A phenylalanine sits near the start of a helix in our target, a MarR-family transcriptional regulator from Bacillales. Beyond its ring runs a stripe of amides, arginines, histidines and a methionine, faced by a 66-residue, three-helix minibinder.

Target: MDSPNQHVSIGFLMNQTSRKIIHLLMHRFREYDVTPEQWSVLYQLHKEGGINQKELARRTAKDQPTTARILDLLIKKALIQKQMSENDRRAFIVSLSDKGREITEQIAPIEESTMSEVVAGLEPKHVEQIKQWLHQMNENIDAAMNRKE

Starting binder: MSRYSPDEEAEMAFLERLDNMNQEDFLEVGERILRGDESPFAGLSPAVRRSVRRQVAEMVALARAP

In silico complex, binder last:
Amino acid sequence: MDSPNQHVSIGFLMNQTSRKIIHLLMHRFREYDVTPEQWSVLYQLHKEGGINQKELARRTAKDQPTTARILDLLIKKALIQKQMSENDRRAFIVSLSDKGREITEQIAPIEESTMSEVVAGLEPKHVEQIKQWLHQMNENIDAAMNRKE
Amino acid sequence: MSRYSPDEEAEMAFLERLDNMNQEDFLEVGERILRGDESPFAGLSPAVRRSVRRQVAEMVALARAP
Repeated sequence: MDSPNQHVSIGFLMNQTSRKIIHLLMHRFREYDVTPEQWSVLYQLHKEGGINQKELARRTAKDQPTTARILDLLIKKALIQKQMSENDRRAFIVSLSDKGREITEQIAPIEESTMSEVVAGLEPKHVEQIKQWLHQMNENIDAAMNRKE
Repeated sequence: MSRYSPDEEAEMAFLERLDNMNQEDFLEVGERILRGDESPFAGLSPAVRRSVRRQVAEMVALARAP
């Protein structure tokens, strides 16, 4: 069998795996009129309730123009709503509509089941270890991005 | 009608093929695409080709990293 990862870039492998997960989710979400990109936003709103758009962009790892485009699409589908903050007129809060909550509750178990398939054959402690390694890498990236040079 | 457009379906299928390649095979095809070889794109619309090229450029850059 091939010698896994001997000369494979860790960046290539991580990106490839992430993209393959998206492909699988696209297949599983076909009937719900929600893309995985849109799902990432709905999921955050399900977890957090109302949240401002800037924080939502940060939590979904997307730039603000991309986040705004996704929000516009979700508003057209009547899955989310925007409310201007009483305390800051340049800020608004995004939250799920009733329809958005219903759709999110239907998709959540599908996403959960899909991710269980993705990690099948790995021991739970190794799944946790992978998460810890990825977290460390994200911290290293954040530190690198904060260097003044 | 599928909830994904024909272009979205075509893009998905094409990118799935690329993402199922090992790094060496991907680089061979990906670098050809970036040098202007249109043959891998047979059947794809111009809009899909532009989107795929952008994504391929990112993937190639990651594959060339140590």

Every structure here is modeled, and every binding verdict is a prediction drawn from that model, not a measurement. Mutations are always in the binder, and each mutant is compared with the baseline, the best design so far.

## R3H + M59Y

Binder Arg3 rests against target Glu31 and Asp33, while binder Met59 lies along target Arg19. The mutant underperforms in silico and is dropped. It cannot be placed reliably on the target, so contacts offer no explanation.

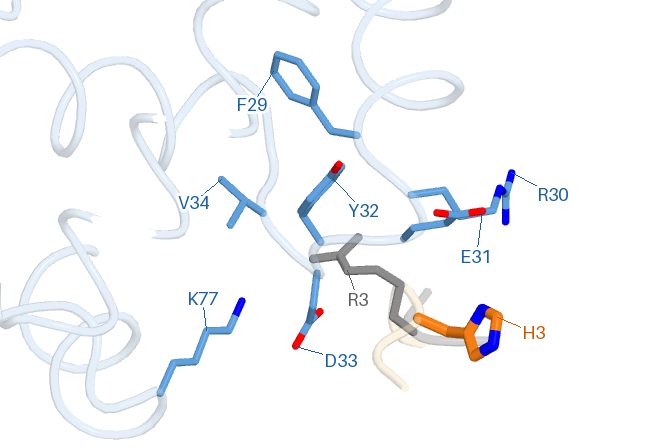
R3H near target Glu31 and Asp33, with the old side chain gray, the new one orange and target residues blue. Dashes in these pictures mark polar contacts in a single prediction; some don't hold up in repeat predictions, and the text doesn't count them.

## Y4F + L62F

Binder Tyr4 touches target Met26 and Arg30, hydrogen-bonding to the methionine's backbone; binder Leu62 meets target Ser9, Gly11 and Asn15. Predicted binding hardly changes, and the baseline stays. Phe4 loses the hydroxyl's bond but reaches target Thr35, while Phe62 trades a backbone bond with target Ser9 for one with Phe12. Gains may cancel losses.

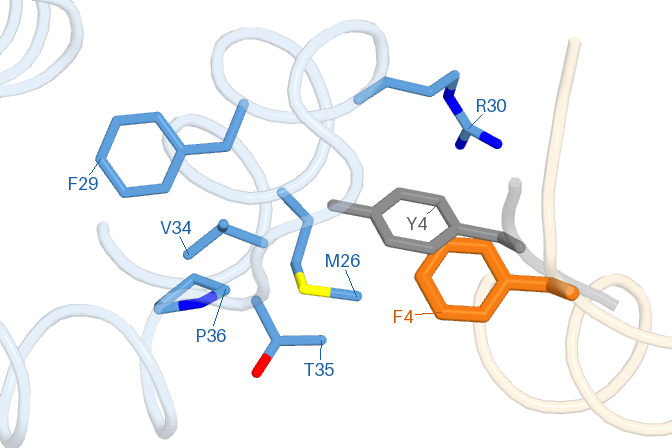
Y4F beside target Met26, Arg30 and Thr35.

## F26M + P66L

Binder Phe26, in helix 2, leans on target Phe12, and the terminal Pro66 grazes target Ser9. This pair is predicted to boost binding and becomes the baseline. The methionine keeps the ring contact, while Leu66 finds target Ile10, plausibly burying more nonpolar surface.

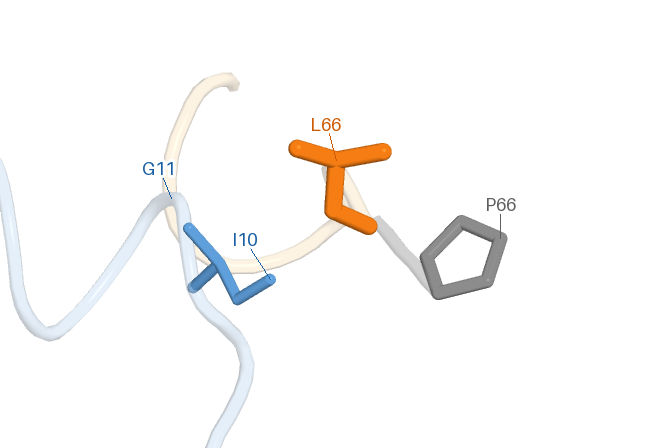
P66L near target Ile10 and Gly11.

## M26F

Binder Met26, against target Phe12, reverts to phenylalanine. The reversal underperforms in silico, so methionine stays. Both touch the same ring, but a flexible chain may fit it better.

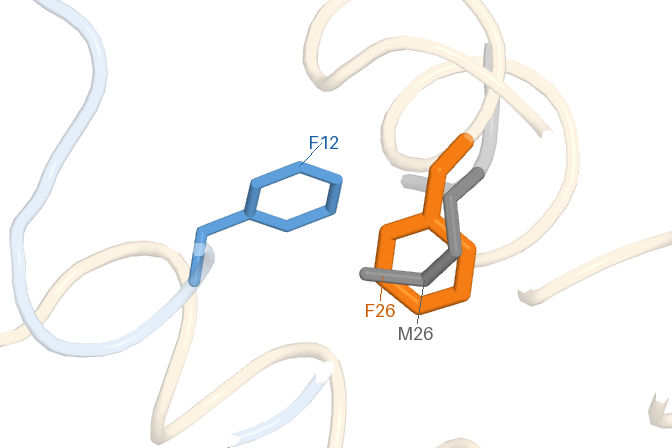
M26F beside target Phe12.

## S2G + M12L + L62M

Binder Ser2 skims target Arg30, Met12 in helix 1 touches target Met26, and Leu62 in helix 3 touches target Asn15. The mutant outperforms the baseline in silico, and all three mutations carry forward.

Leu12 adds target His23, while Met62 adds target Gly11 and a backbone bond with Phe12. Binder Tyr4 also gains contacts with target Arg30 and Asp33. Both ends may sit more snugly, though no single mutation can take the credit.

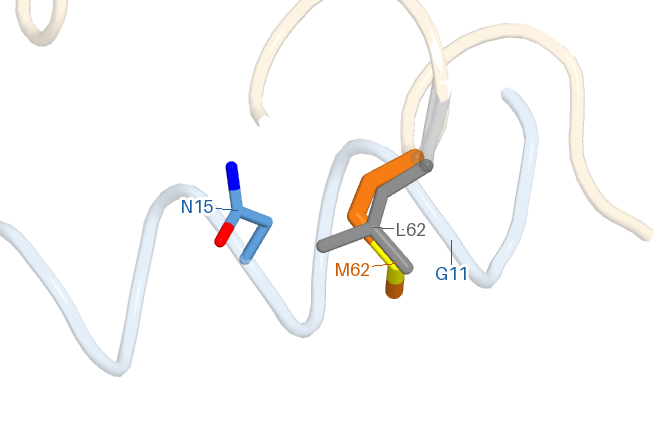
L62M near target Gly11 and Asn15.

## E16M + Q55E

Binder Glu16 lies against target His23 and His27, hydrogen-bonding to the latter; binder Gln55 bonds to target Arg19. Predicted binding falls sharply. Glu55 forms a salt bridge with that arginine, but Met16 loses target His27 and binder Tyr4 sheds contacts. Those losses may outweigh the new charge pair.

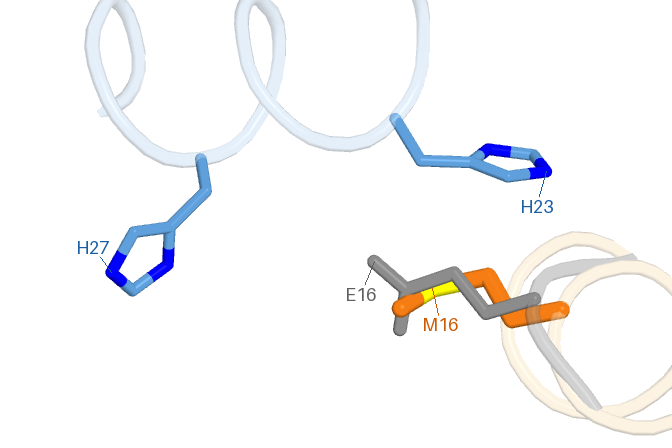
E16M beside target His23 and His27.

## Q23H

In helix 2, binder Gln23 hydrogen-bonds to the target backbone at His7 and Ser9 and touches Phe12. Histidine is predicted to diminish binding. It contacts target Val8 and Phe12 but makes neither bond, probably because its ring cannot match the amide's reach and geometry.

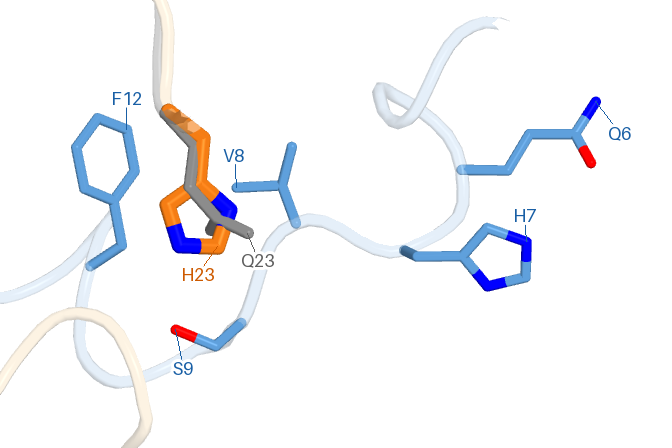
Q23H near target His7, Val8, Ser9 and Phe12.

## E24Y + A63L

Binder Glu24 brushes target Ser3, while binder Ala63 sits on target Phe12, its backbone bonded to Ser9. The mutant underperforms badly in silico. Tyr24 gains target Gln6 and His7, but binder positions 62 and 63 lose their backbone bonds. The bulkier leucine may displace the end of helix 3.

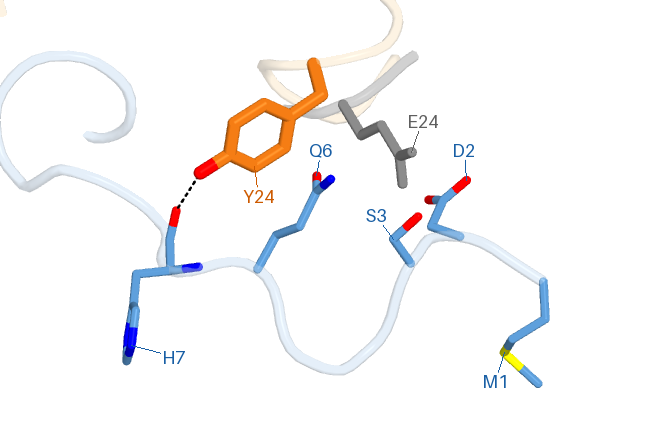
E24Y near target Ser3, Gln6 and His7.

## L12I + D19G

Binder Leu12 touches target His23 and Met26; binder Asp19 forms a salt bridge with target Arg19 and a hydrogen bond with His23. A large loss of binding is predicted. Ile12 loses target His23, and Gly19 keeps only a backbone bond to target Gln16. Removing the carboxylate is a likely cost, and both replacements could weaken the helix.

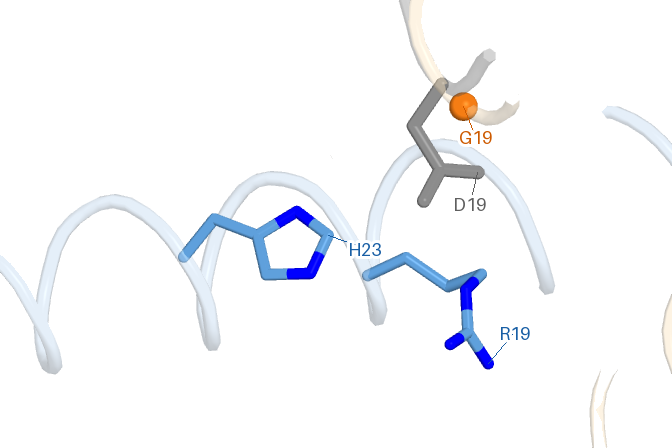
D19G beside target Arg19 and His23.

## R3T + N20E + M59Y

Binder Arg3 now contacts target Arg30 and bonds to the backbone of Glu31. Binder Asn20 grazes target Lys20, and Met59 rests on target Arg19. In silico, the trio falls far behind. Tyr59 spreads across target Phe12, Asn15 and Arg19, but Thr3 loses its hold and Glu20 has no lasting partner. Both mutants containing Tyr59 underperform, though both also remove Arg3.

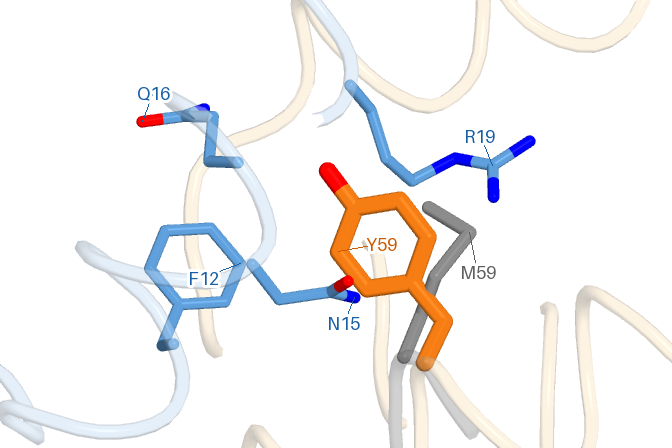
M59Y near target Phe12, Asn15 and Arg19.

## E16Q + M21W + N22Q

Binder Glu16 bonds to target His27, the backbone of Met21 bonds to target Gln16, and Asn22 skims target Phe12. Together the mutations are predicted to diminish binding greatly. Binder Gln16 scarcely reaches the histidines, Trp21 retains the backbone bond, and Gln22 adds little. Losing the glutamate's bond may again contribute.

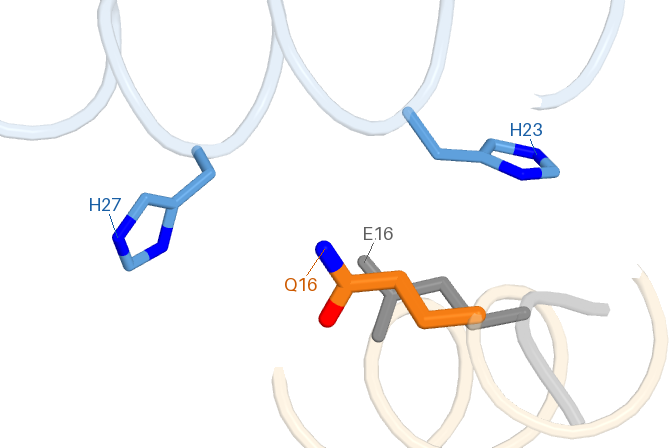
E16Q beside target His23 and His27.

## E9W + N22Y

Binder Glu9 makes a salt bridge with target Arg30, while Asn22 lies at the fringe of target Phe12. This mutant underperforms by a wide margin in silico. Trp9 rests on the arginine and Tyr22 remains peripheral, suggesting that bulk is a poor substitute for complementary charge.

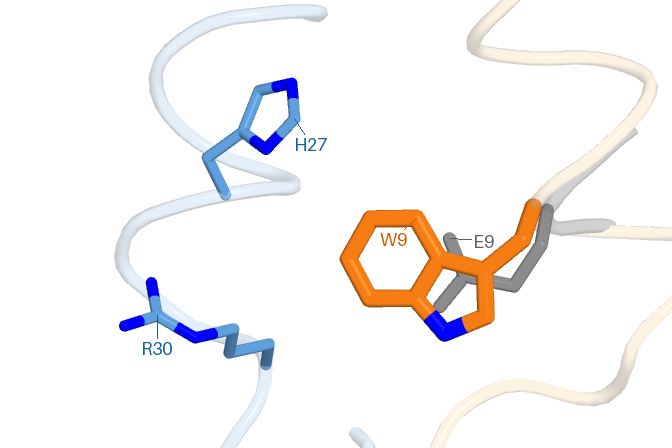
E9W near target His27 and Arg30.

## A63E

Binder Ala63 tucks its methyl group against target Phe12. Glutamate is predicted to diminish binding severely. No reliable bound arrangement emerges, but a larger, charged group probably suits this close nonpolar contact poorly.

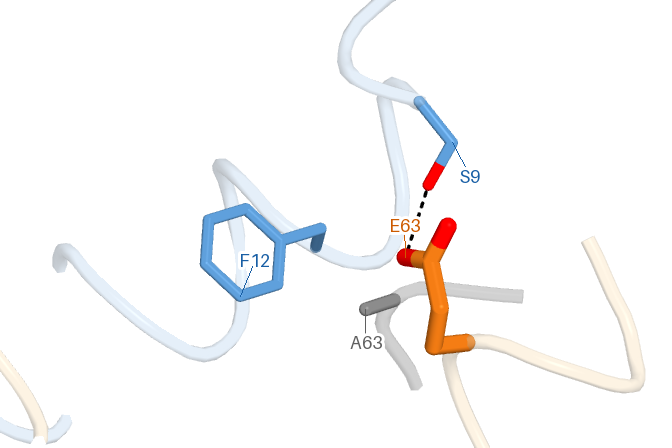
A63E near target Ser9 and Phe12.

## A65R

In the binder's tail, Ala65 shares a backbone hydrogen bond with target Gly11. The mutant performs about equally in silico and is not kept. Arg65 bonds to target Ser9 instead, also through its backbone, so the side chain may matter little.

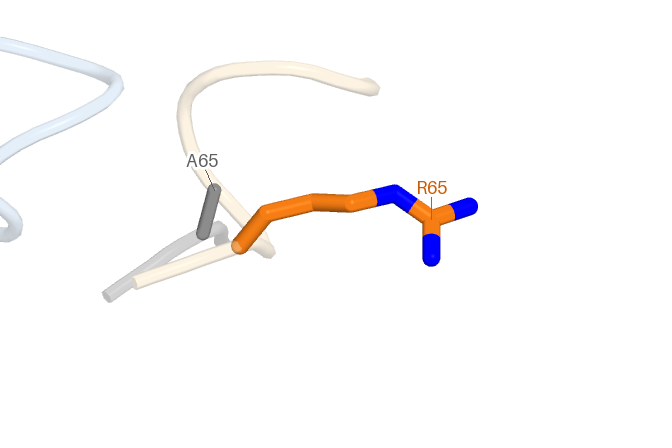
A65R, with no target residue close enough to draw.

## E24M + Q55E + L66R

Binder Glu24 grazes target Ser3, Gln55 bonds to target Arg19, and Leu66 covers target Ile10. Predicted binding declines. Met24 finds no steady partner, Glu55 again pairs with the arginine, and Arg66 shifts to target Ser9. The lost nonpolar contact could be responsible, although Glu55 may carry its own cost.

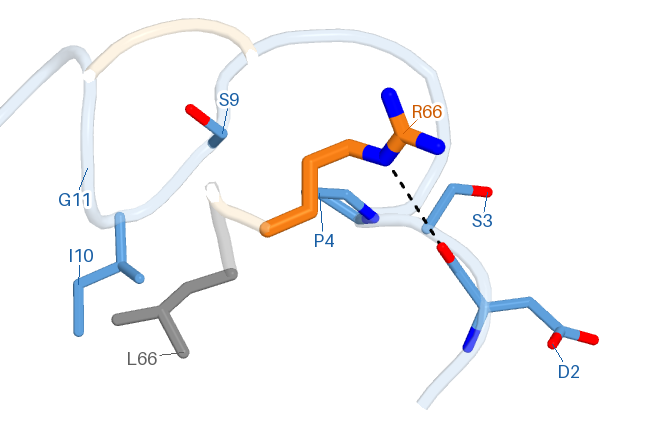
L66R near target Ser9, Ile10 and Gly11.

## E16N

Binder Glu16, spanning target His23 and His27, now changes alone. Asparagine underperforms in silico. The shorter, neutral side chain loses target His27, and binder Tyr4 loses bonds to the target backbone, suggesting that glutamate helps seat this whole end of the binder.

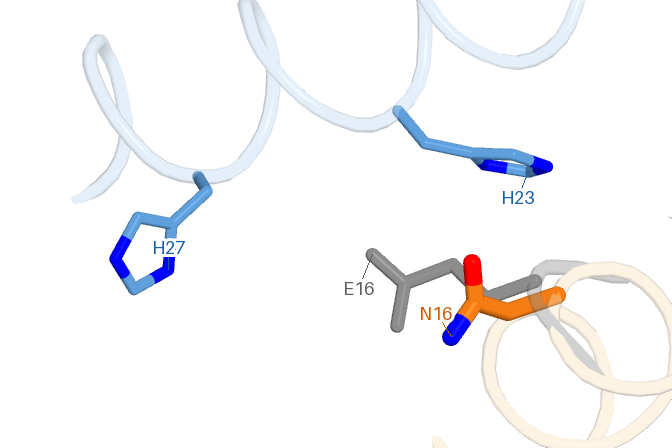
E16N beside target His23 and His27.

## A10S

Binder Ala10, in helix 1, has no persistent contact with the target. Serine is predicted to boost binding and is kept. It has no persistent contact either, so the interface does not explain the gain.

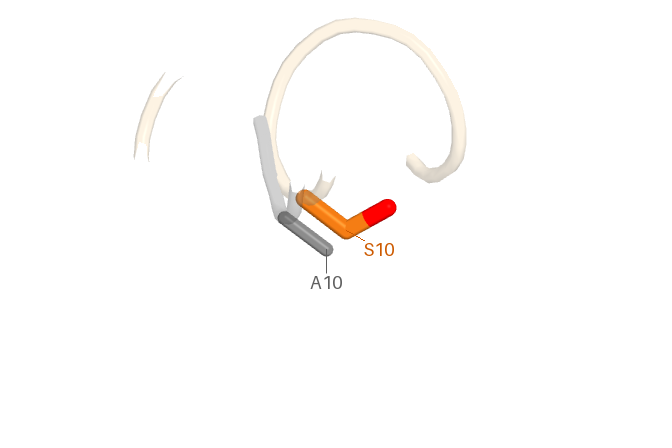
A10S, with no target residue close enough to draw.

## What the target asks for

The best design carries S2G + A10S + M12L + F26M + L62M + P66L. It far outperforms the start in silico, with a confidently modeled interface.

Final binder: MGRYSPDEESELAFLERLDNMNQEDMLEVGERILRGDESPFAGLSPAVRRSVRRQVAEMVAMARAL

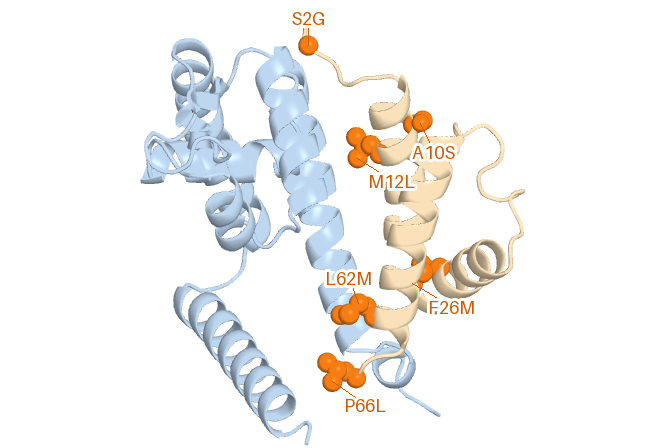
The final complex, with the target pale blue, the binder pale orange and changed side chains as orange spheres.

Along the target helix, the predictions favor acidic binder residues: Glu9 for target Arg30, Glu16 for His27, and Asp19 for Arg19 and His23. Binder Leu12 and Tyr4 cover target Met26, while the amide of binder Gln23 holds the target's backbone near Ser9.

Around target Phe12 and Ile10, they favor a nonpolar binder surface: flexible Met26, small Ala63, and Met62 and Leu66, the last two introduced only alongside other mutations. They disfavor glutamate, and possibly bulk in general, at binder position 63, as well as giving up the acidic contacts of helix 1 for extra packing or a salt bridge elsewhere.